# A minibinder against a Bacillota thioredoxin family protein

The target, a thioredoxin family protein from a Bacillota bacterium: MIKKITLLGVEGCPTCARLDSHVEKAVAAVDTQVAIEKITDPEKIMAINAGDLPAVLVDGEVKATRRVPEVEELIAWLQ

The starting binder, 91 residues long: GVSLSVSFGDGLRLTIELEGNELRIYHNGEEVFRVKVKSKKKKRLVRRIMKAAEKAKSFEDFSNKVALMVQAVNPKKVPKLWKIFEKIANQ

The predicted pose of the binder on its target:
Amino acid sequence: MIKKITLLGVEGCPTCARLDSHVEKAVAAVDTQVAIEKITDPEKIMAINAGDLPAVLVDGEVKATRRVPEVEELIAWLQ
Amino acid sequence: GVSLSVSFGDGLRLTIELEGNELRIYHNGEEVFRVKVKSKKKKRLVRRIMKAAEKAKSFEDFSNKVALMVQAVNPKKVPKLWKIFEKIANQ
């Protein structure tokens, strides 16, 4: 079974690099296979969450907006 | 045209203006950025994002939404926008 994590953001966003780092650490720490998707298309973002960035979705469900989750939170959502 | 002005603490006022075929950004009344917007579809998207930016919770939230506007219009201009916001944040 493959989980999917989707990251919403804007190019060059100050918190996006930190989010990417946390996600990579969390994905490396879980036994589950995880697909990582990044969405930067503004029209798609506005259809999902009204531009509340950055954002993390797991299997299509919004888990966090306007904050960078800790690695432990991300692990919990991906298991 | 439409415009949005937001204040973040003492001495920080940002204004976003979409008028004609230009999106303009002002810091404390001084224009610091502009980008052309010709597409009617892109103008509608910018207006949607402006409405969301009206309810921004912080300077960071606001700057992410403005960056999203510029990404919708001309992604190549987004790096310059981030440099401007970084300069503002360090004042």

The site on the target comprised the stretch from Val10 to Thr15, the region from Thr40 to Met46, the loop from Ala50 to Pro54, and Arg66. All structures and binding outcomes here were computed, and none was checked by experiment. Each mutant was made from, and compared with, the best design so far, called the reference.

## Around the target's Val10 and Pro42

The first mutant had leucine in place of Gln71 and tyrosine in place of Trp82. Gln71 had touched the target's Val10 and Pro42 and hydrogen-bonded to the backbone of Glu11 and Thr40. Trp82 had bonded to that same Glu11 backbone and covered Gly12, Cys13 and Pro14. For predicted binding, the pair was very harmful. No reliable complex emerged; lost backbone bonds were a plausible cause, though neither edit could be singled out.

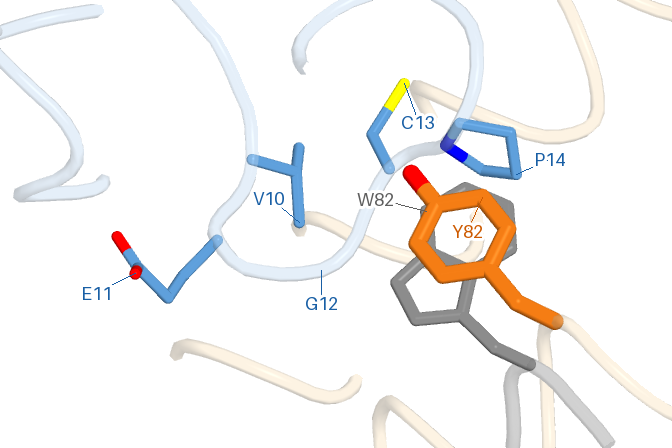
Tyrosine in place of Trp82 near the target's Val10 to Pro14, with the old side chain gray, the new one orange and target residues blue. The close-ups each come from a single predicted structure, whose polar contacts are dashed; the text follows the consensus of the predictions, so the two can differ.

Next came phenylalanine in place of Arg48 and arginine in place of Leu68. Arg48 had lain against the target's Met46 and bonded to its backbone, while Leu68 had nestled among Val10, Pro42, Ile45, Met46 and Leu53. The predicted consequence was greatly weakened binding. The binder could not be placed with confidence, perhaps because a charge had entered a hydrophobic patch, perhaps because Arg48 was gone.

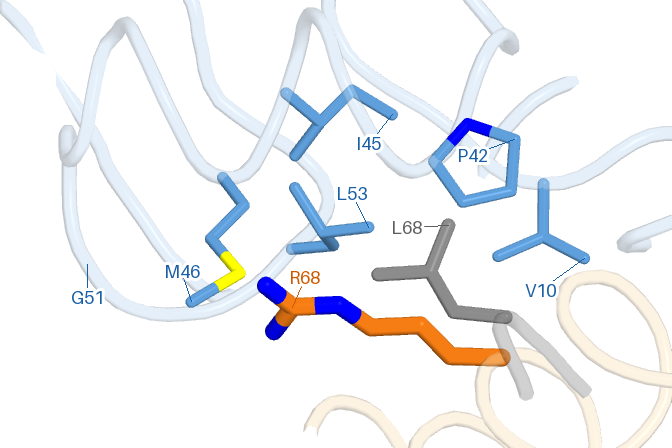
Arginine in place of Leu68, with the target's Val10, Pro42, Ile45, Met46 and Leu53.

Tryptophan in place of Lys65 removed a side chain that had hydrogen-bonded to the target's Gly51 backbone and formed a salt bridge with Asp52. Following this edit, the binder was expected to bind less tightly. The tryptophan touched the target's Asp52 and Leu53 and bonded to Asp52, but a neutral ring probably could not replace the lysine's charge and its hold on Gly51.

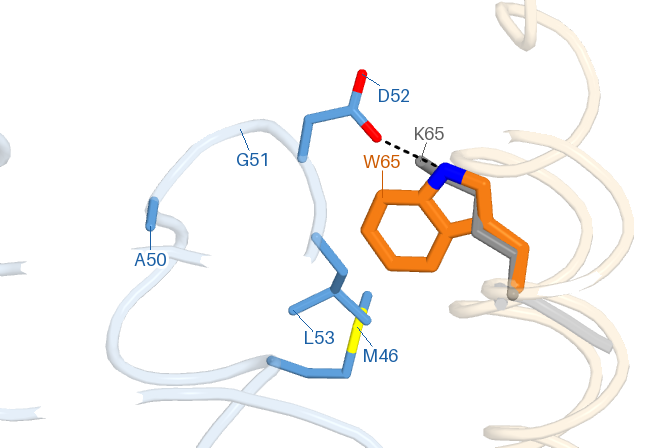
Tryptophan in place of Lys65, beside the target's Gly51, Asp52 and Leu53.

Another mutant combined phenylalanine in place of Leu45, which had rested on the target's Pro42, Glu43 and Met46, with leucine in place of Ala67, which had touched Val10. Here, modelled binding got much worse. No dependable arrangement was found, and either larger side chain may have crowded a close fit.

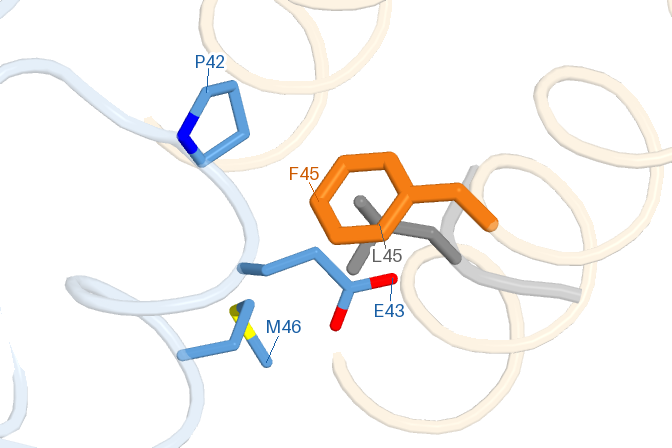
Phenylalanine in place of Leu45, with the target's Pro42, Glu43 and Met46.

## The rim, the backbone contacts and the scaffold

Arginine in place of Lys57 came with aspartate in place of Glu60. The lysine had leaned on the target's Arg66, and the glutamate had only grazed Thr15. For predicted binding, these edits were inconsequential. Arg57 still met the target's Arg66 despite their like charges, and Asp60 had no lasting contact, suggesting that neither position contributed much.

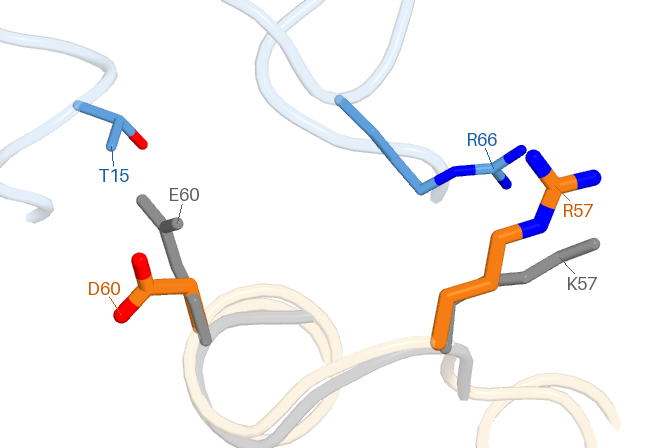
Arginine in place of Lys57 and aspartate in place of Glu60, with the target's Thr15 and Arg66.

Isoleucine in place of Arg48 altered, by itself, the residue that had packed against the target's Met46 and bonded to its backbone. The computed consequence was sharply weakened binding. Isoleucine hardly reached Met46, and the binder's Lys65 also lost the target's Gly51. The arginine's reach and hydrogen bond apparently helped seat the binder.

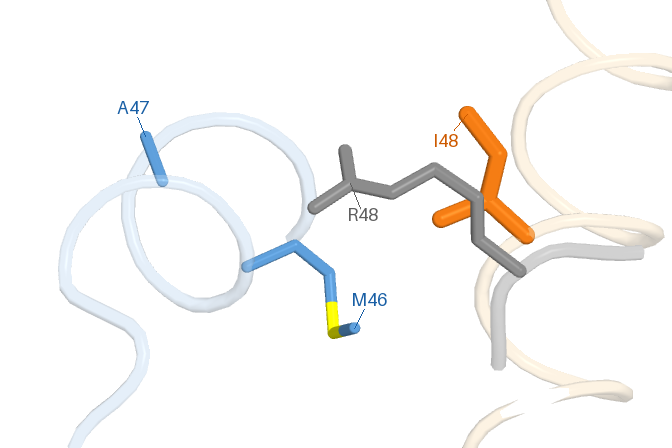
Isoleucine in place of Arg48, next to the target's Met46 and Ala47.

With tryptophan in place of Gln71, the binder exchanged its partner for the target's Val10, Pro42 and the Glu11 and Thr40 backbone. It was then expected to bind far less tightly. The ring touched Glu11 and Pro42 and kept the Thr40 bond, but lost the Glu11 bond and Val10. The binder's Leu45 and Ala67 also parted from Pro42 and Val10, respectively, so the bulk probably disturbed the surrounding fit.

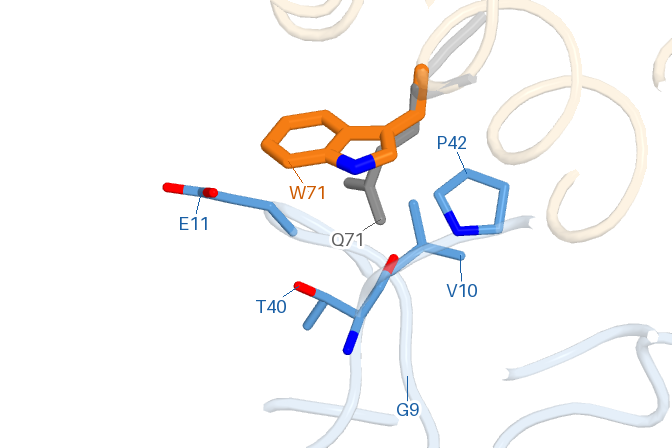
Tryptophan in place of Gln71, among the target's Val10, Glu11, Thr40 and Pro42.

Valine in place of Leu4 changed a residue in the binder's first strand that had no regular contact with the target. Predicted binding got better, and this mutant became the reference. Valine made no regular contact either, so the interface offered no explanation; its preference for strands may have helped the fold.

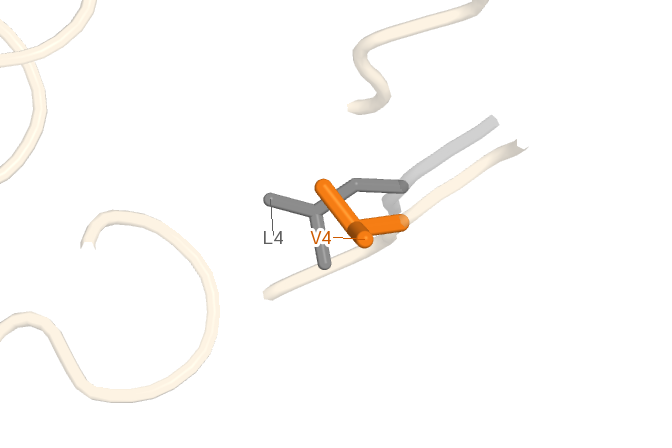
Valine in place of Leu4, with no target residue near enough to be drawn.

Glutamate in place of Lys57 reversed the charge of a residue that now just brushed the target's Arg66. For modelled binding, the edit made little difference. The binder's Glu57 and Asp61 both formed salt bridges with Arg66, but such pairs at an edge, where water competes, may be worth little.

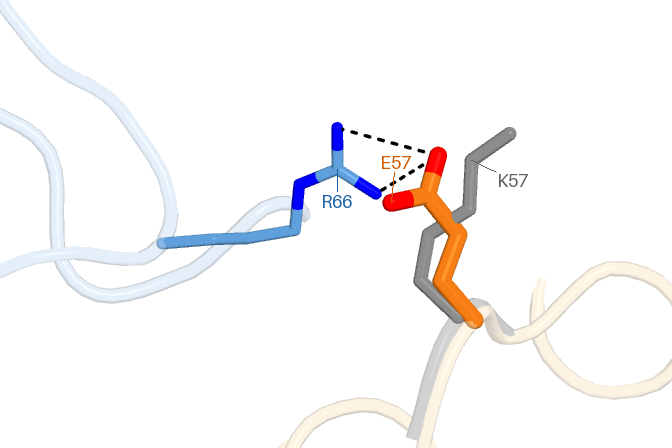
Glutamate in place of Lys57, with the target's Arg66.

Alanine in place of the binder's Lys41 took away a salt bridge with the target's Glu43. The predicted consequence was much weaker binding. Alanine had no stable contact, and the binder's Lys65 and Leu68 lost their packing against the target's Gly51 and Leu53. Shortening the side chain may have shifted the whole binder, so the salt bridge was not necessarily the cause.

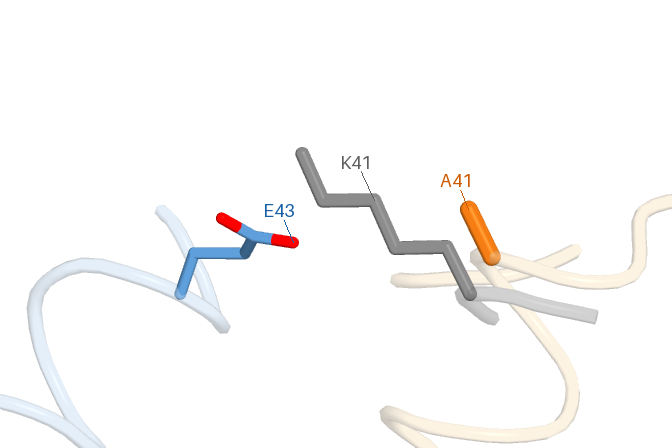
Alanine in place of Lys41, with the target's Glu43.

Valine in place of the binder's Ile49 trimmed a side chain that had rested against the target's Met46. This mutant was expected to bind about as tightly as the reference. Valine still reached Met46, so the extra carbon seemed dispensable.

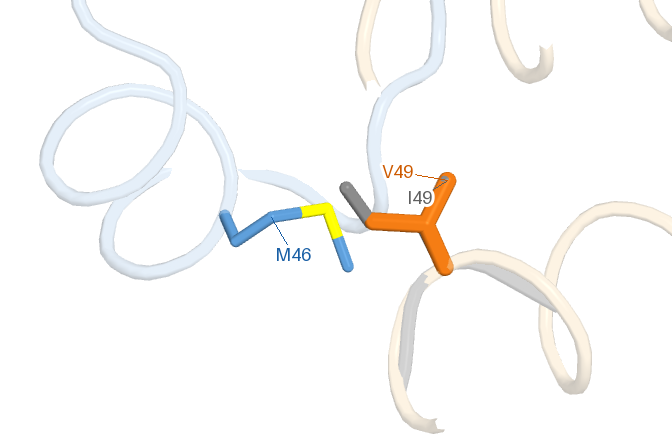
Valine in place of Ile49, beside the target's Met46.

## The binder's second helix and the Ala50 to Leu53 loop

Aspartate in place of Glu60 was next paired with leucine in place of Lys65. In this reference, Glu60 had hydrogen-bonded to the target's Thr15, and Lys65 had held Gly51 and Asp52. Computed binding got worse. Asp60 scarcely met Thr15, and Leu65 touched Gly51 without a hydrogen bond or salt bridge. Losing the lysine was the likelier cause, since Asp60 had been tolerated earlier, though the edits were not separated.

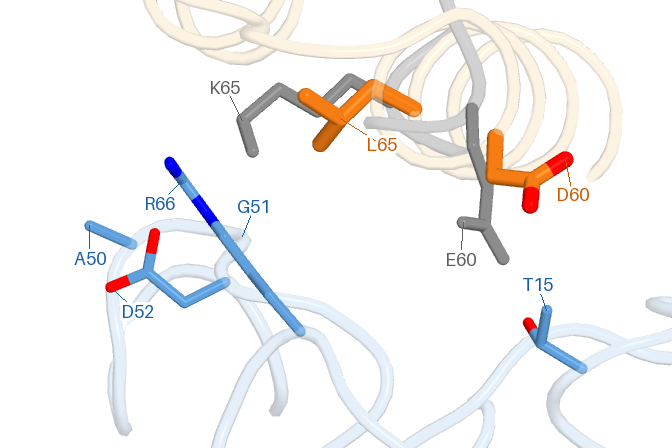
Leucine in place of Lys65 and aspartate in place of Glu60, with the target's Thr15, Gly51 and Asp52.

The following mutant had glutamate in place of Ala52 and lysine in place of Gln71. The alanine had skimmed the target's Ala50, while the glutamine had touched Val10 and Pro42 and bonded to the Thr40 backbone. For predicted binding, the pair was beneficial, and it joined Val4 in the new reference. The binder's Glu52 settled against Ala50. Lys71 kept the glutamine's contacts and added a salt bridge with the target's Glu11 and another bond to Thr40. A slender, positive side chain plausibly suited this acidic spot, although neither edit was tested alone.

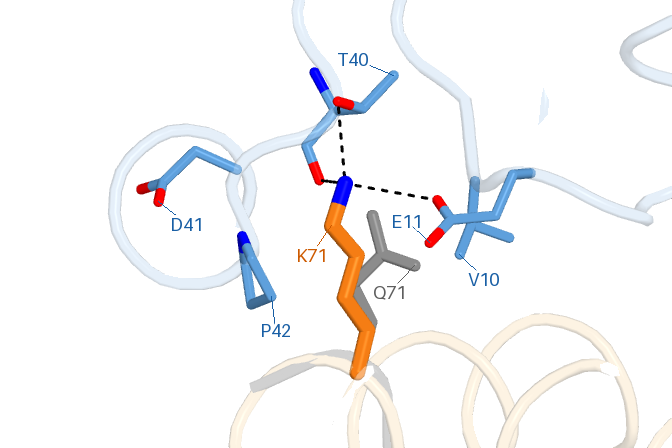
Lysine in place of Gln71, with the target's Val10, Glu11, Thr40 and Pro42.

Tyrosine in place of the binder's Glu52, which had touched the target's Ala50, came with phenylalanine in place of Lys65, the partner of the target's Gly51 and Asp52. The modelled consequence was severely weakened binding. Tyr52 met the target's Met46 and Gly51 and bonded to Asn49, while Phe65 lay against Asp52 and Leu53. The new packing apparently failed to repay the lysine's polar bonds, though the tyrosine may also have hurt.

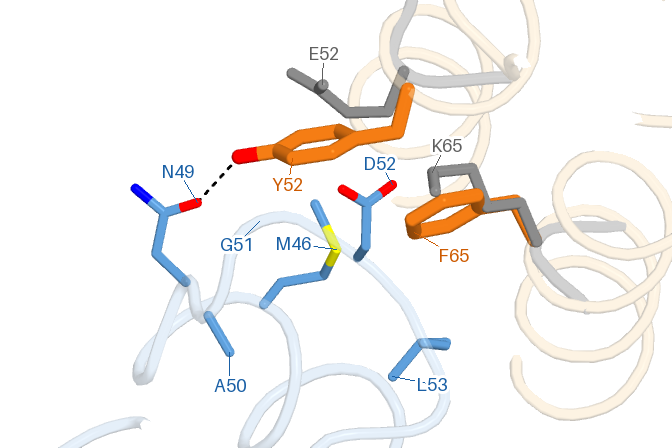
Phenylalanine in place of Lys65 and tyrosine in place of Glu52, with the target's Met46 and Asn49 to Leu53.

Arginine in place of Lys57 was then combined with glutamine in place of Leu68. The lysine had touched the target's Arg66, and the leucine Pro42, Ile45 and Leu53. Following these edits, the binder was expected to bind far less tightly. No credible complex was obtained. As Arg57 had been tolerated before, suspicion fell on the polar glutamine in the hydrophobic patch.

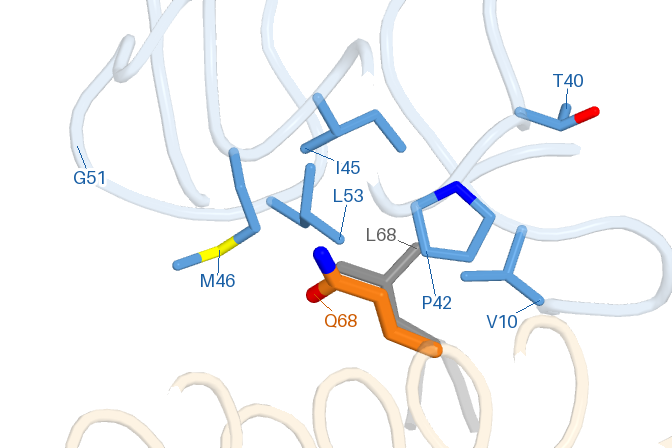
Glutamine in place of Leu68, among the target's Val10, Pro42, Ile45, Met46 and Leu53.

## The binder's first helix

Isoleucine in place of the binder's Lys41 again removed the salt bridge with the target's Glu43. This time, predicted binding stayed about where it was. Isoleucine only brushed Glu43, while the binder's Leu68 regained Val10 and Met46. The bridge thus seemed dispensable here; the contrast with alanine might have reflected side-chain size or the changed reference.

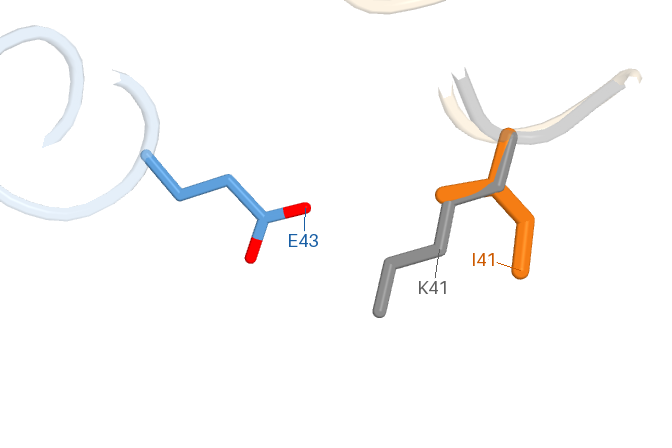
Isoleucine in place of Lys41, with the target's Glu43.

Serine in place of the binder's Glu52 shortened the residue lying against the target's Ala50. For computed binding, the edit was essentially neutral. Serine kept that contact and bonded to the Ala50 backbone. The glutamate's charge therefore looked unnecessary, hinting that Lys71 had supplied more of the earlier gain.

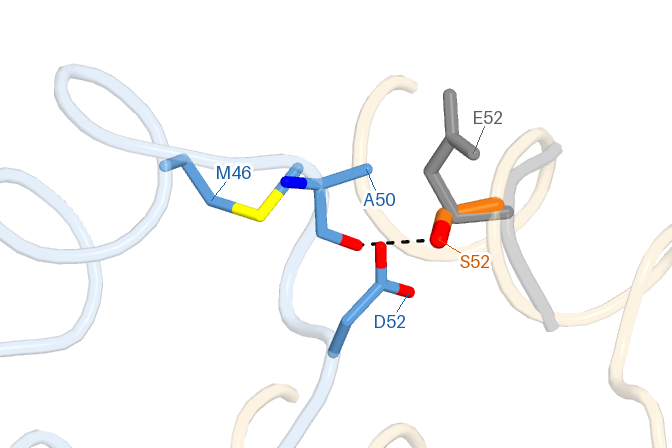
Serine in place of Glu52, near the target's Met46, Ala50 and Asp52.

Glutamate in place of Lys41, the partner of the target's Glu43, was paired with threonine in place of Val78, which had grazed Glu11. The predicted consequence was weakened binding. Neither new residue held a contact. The binder's Arg48 took up a salt bridge with Glu43, but Lys71 lost its bond to the Thr40 backbone. Repulsion from Glu43 was one possible cause, and the threonine another.

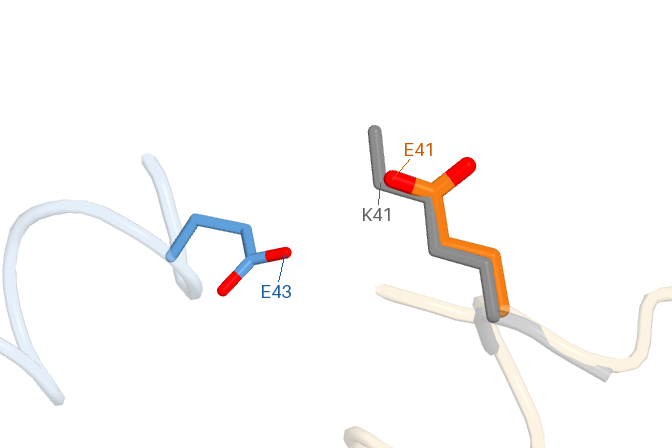
Glutamate in place of Lys41, with the target's Glu43.

Proline in place of Leu45 came with glutamate in place of Asp61. The leucine had covered the target's Pro42, Glu43 and Met46, and the aspartate had touched Arg66 while sitting near Asp52. This mutant was expected to bind much less tightly. Pro45 retained only a faint contact with Glu43, Glu61 pressed against the like-charged Asp52, and the binder's Lys41 lost its salt bridge. Proline may have distorted the helix as well as removing packing, but the two effects of the paired edits could not be told apart.

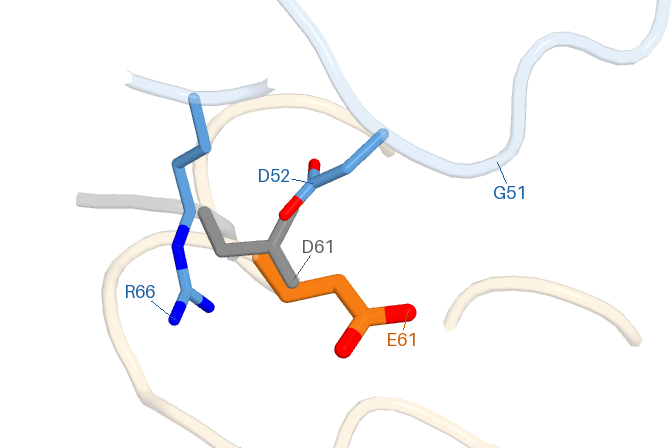
Glutamate in place of Asp61, with the target's Gly51, Asp52 and Arg66.

## What the target wants

The best design carried valine in place of Leu4, glutamate in place of Ala52 and lysine in place of Gln71. It had a confidently modelled interface and was predicted to bind far better than the start.

Its sequence: GVSVSVSFGDGLRLTIELEGNELRIYHNGEEVFRVKVKSKKKKRLVRRIMKEAEKAKSFEDFSNKVALMVKAVNPKKVPKLWKIFEKIANQ

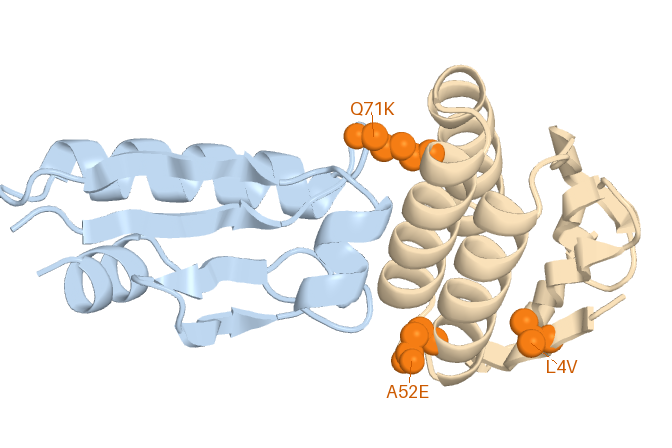
The final complex, with the target pale blue, the binder pale orange and the side chains that differ from the start as orange spheres.

The predictions favored a snug hydrophobic center, with the binder's Leu45, Ala67 and Leu68 against the target's Val10, Pro42, Ile45, Met46 and Leu53, although these binder positions were only changed in paired edits. Around it, they favored long, positive hydrogen-bond donors: Lys65 for the target's Gly51 and Asp52, and Lys71 for Glu11 and Thr40. Arg48 also seemed worth keeping, even though its Met46 contact was not evident in the final model. The binder's Trp82 and Asn64 bonded to the target's backbone at Glu11 and Leu53, but neither was tested alone.

The binder's positions 49 and 57 tolerated the replacements tried, 52 accepted serine, and 41 accepted isoleucine but, in an earlier reference, not alanine. Valine was preferred at position 4, away from the interface. The predictions argued against aromatic rings at 65 or 71 and, less directly, against polar residues at 68, extra bulk at 45 or 67, proline at 45 and an acid facing the target's Glu43.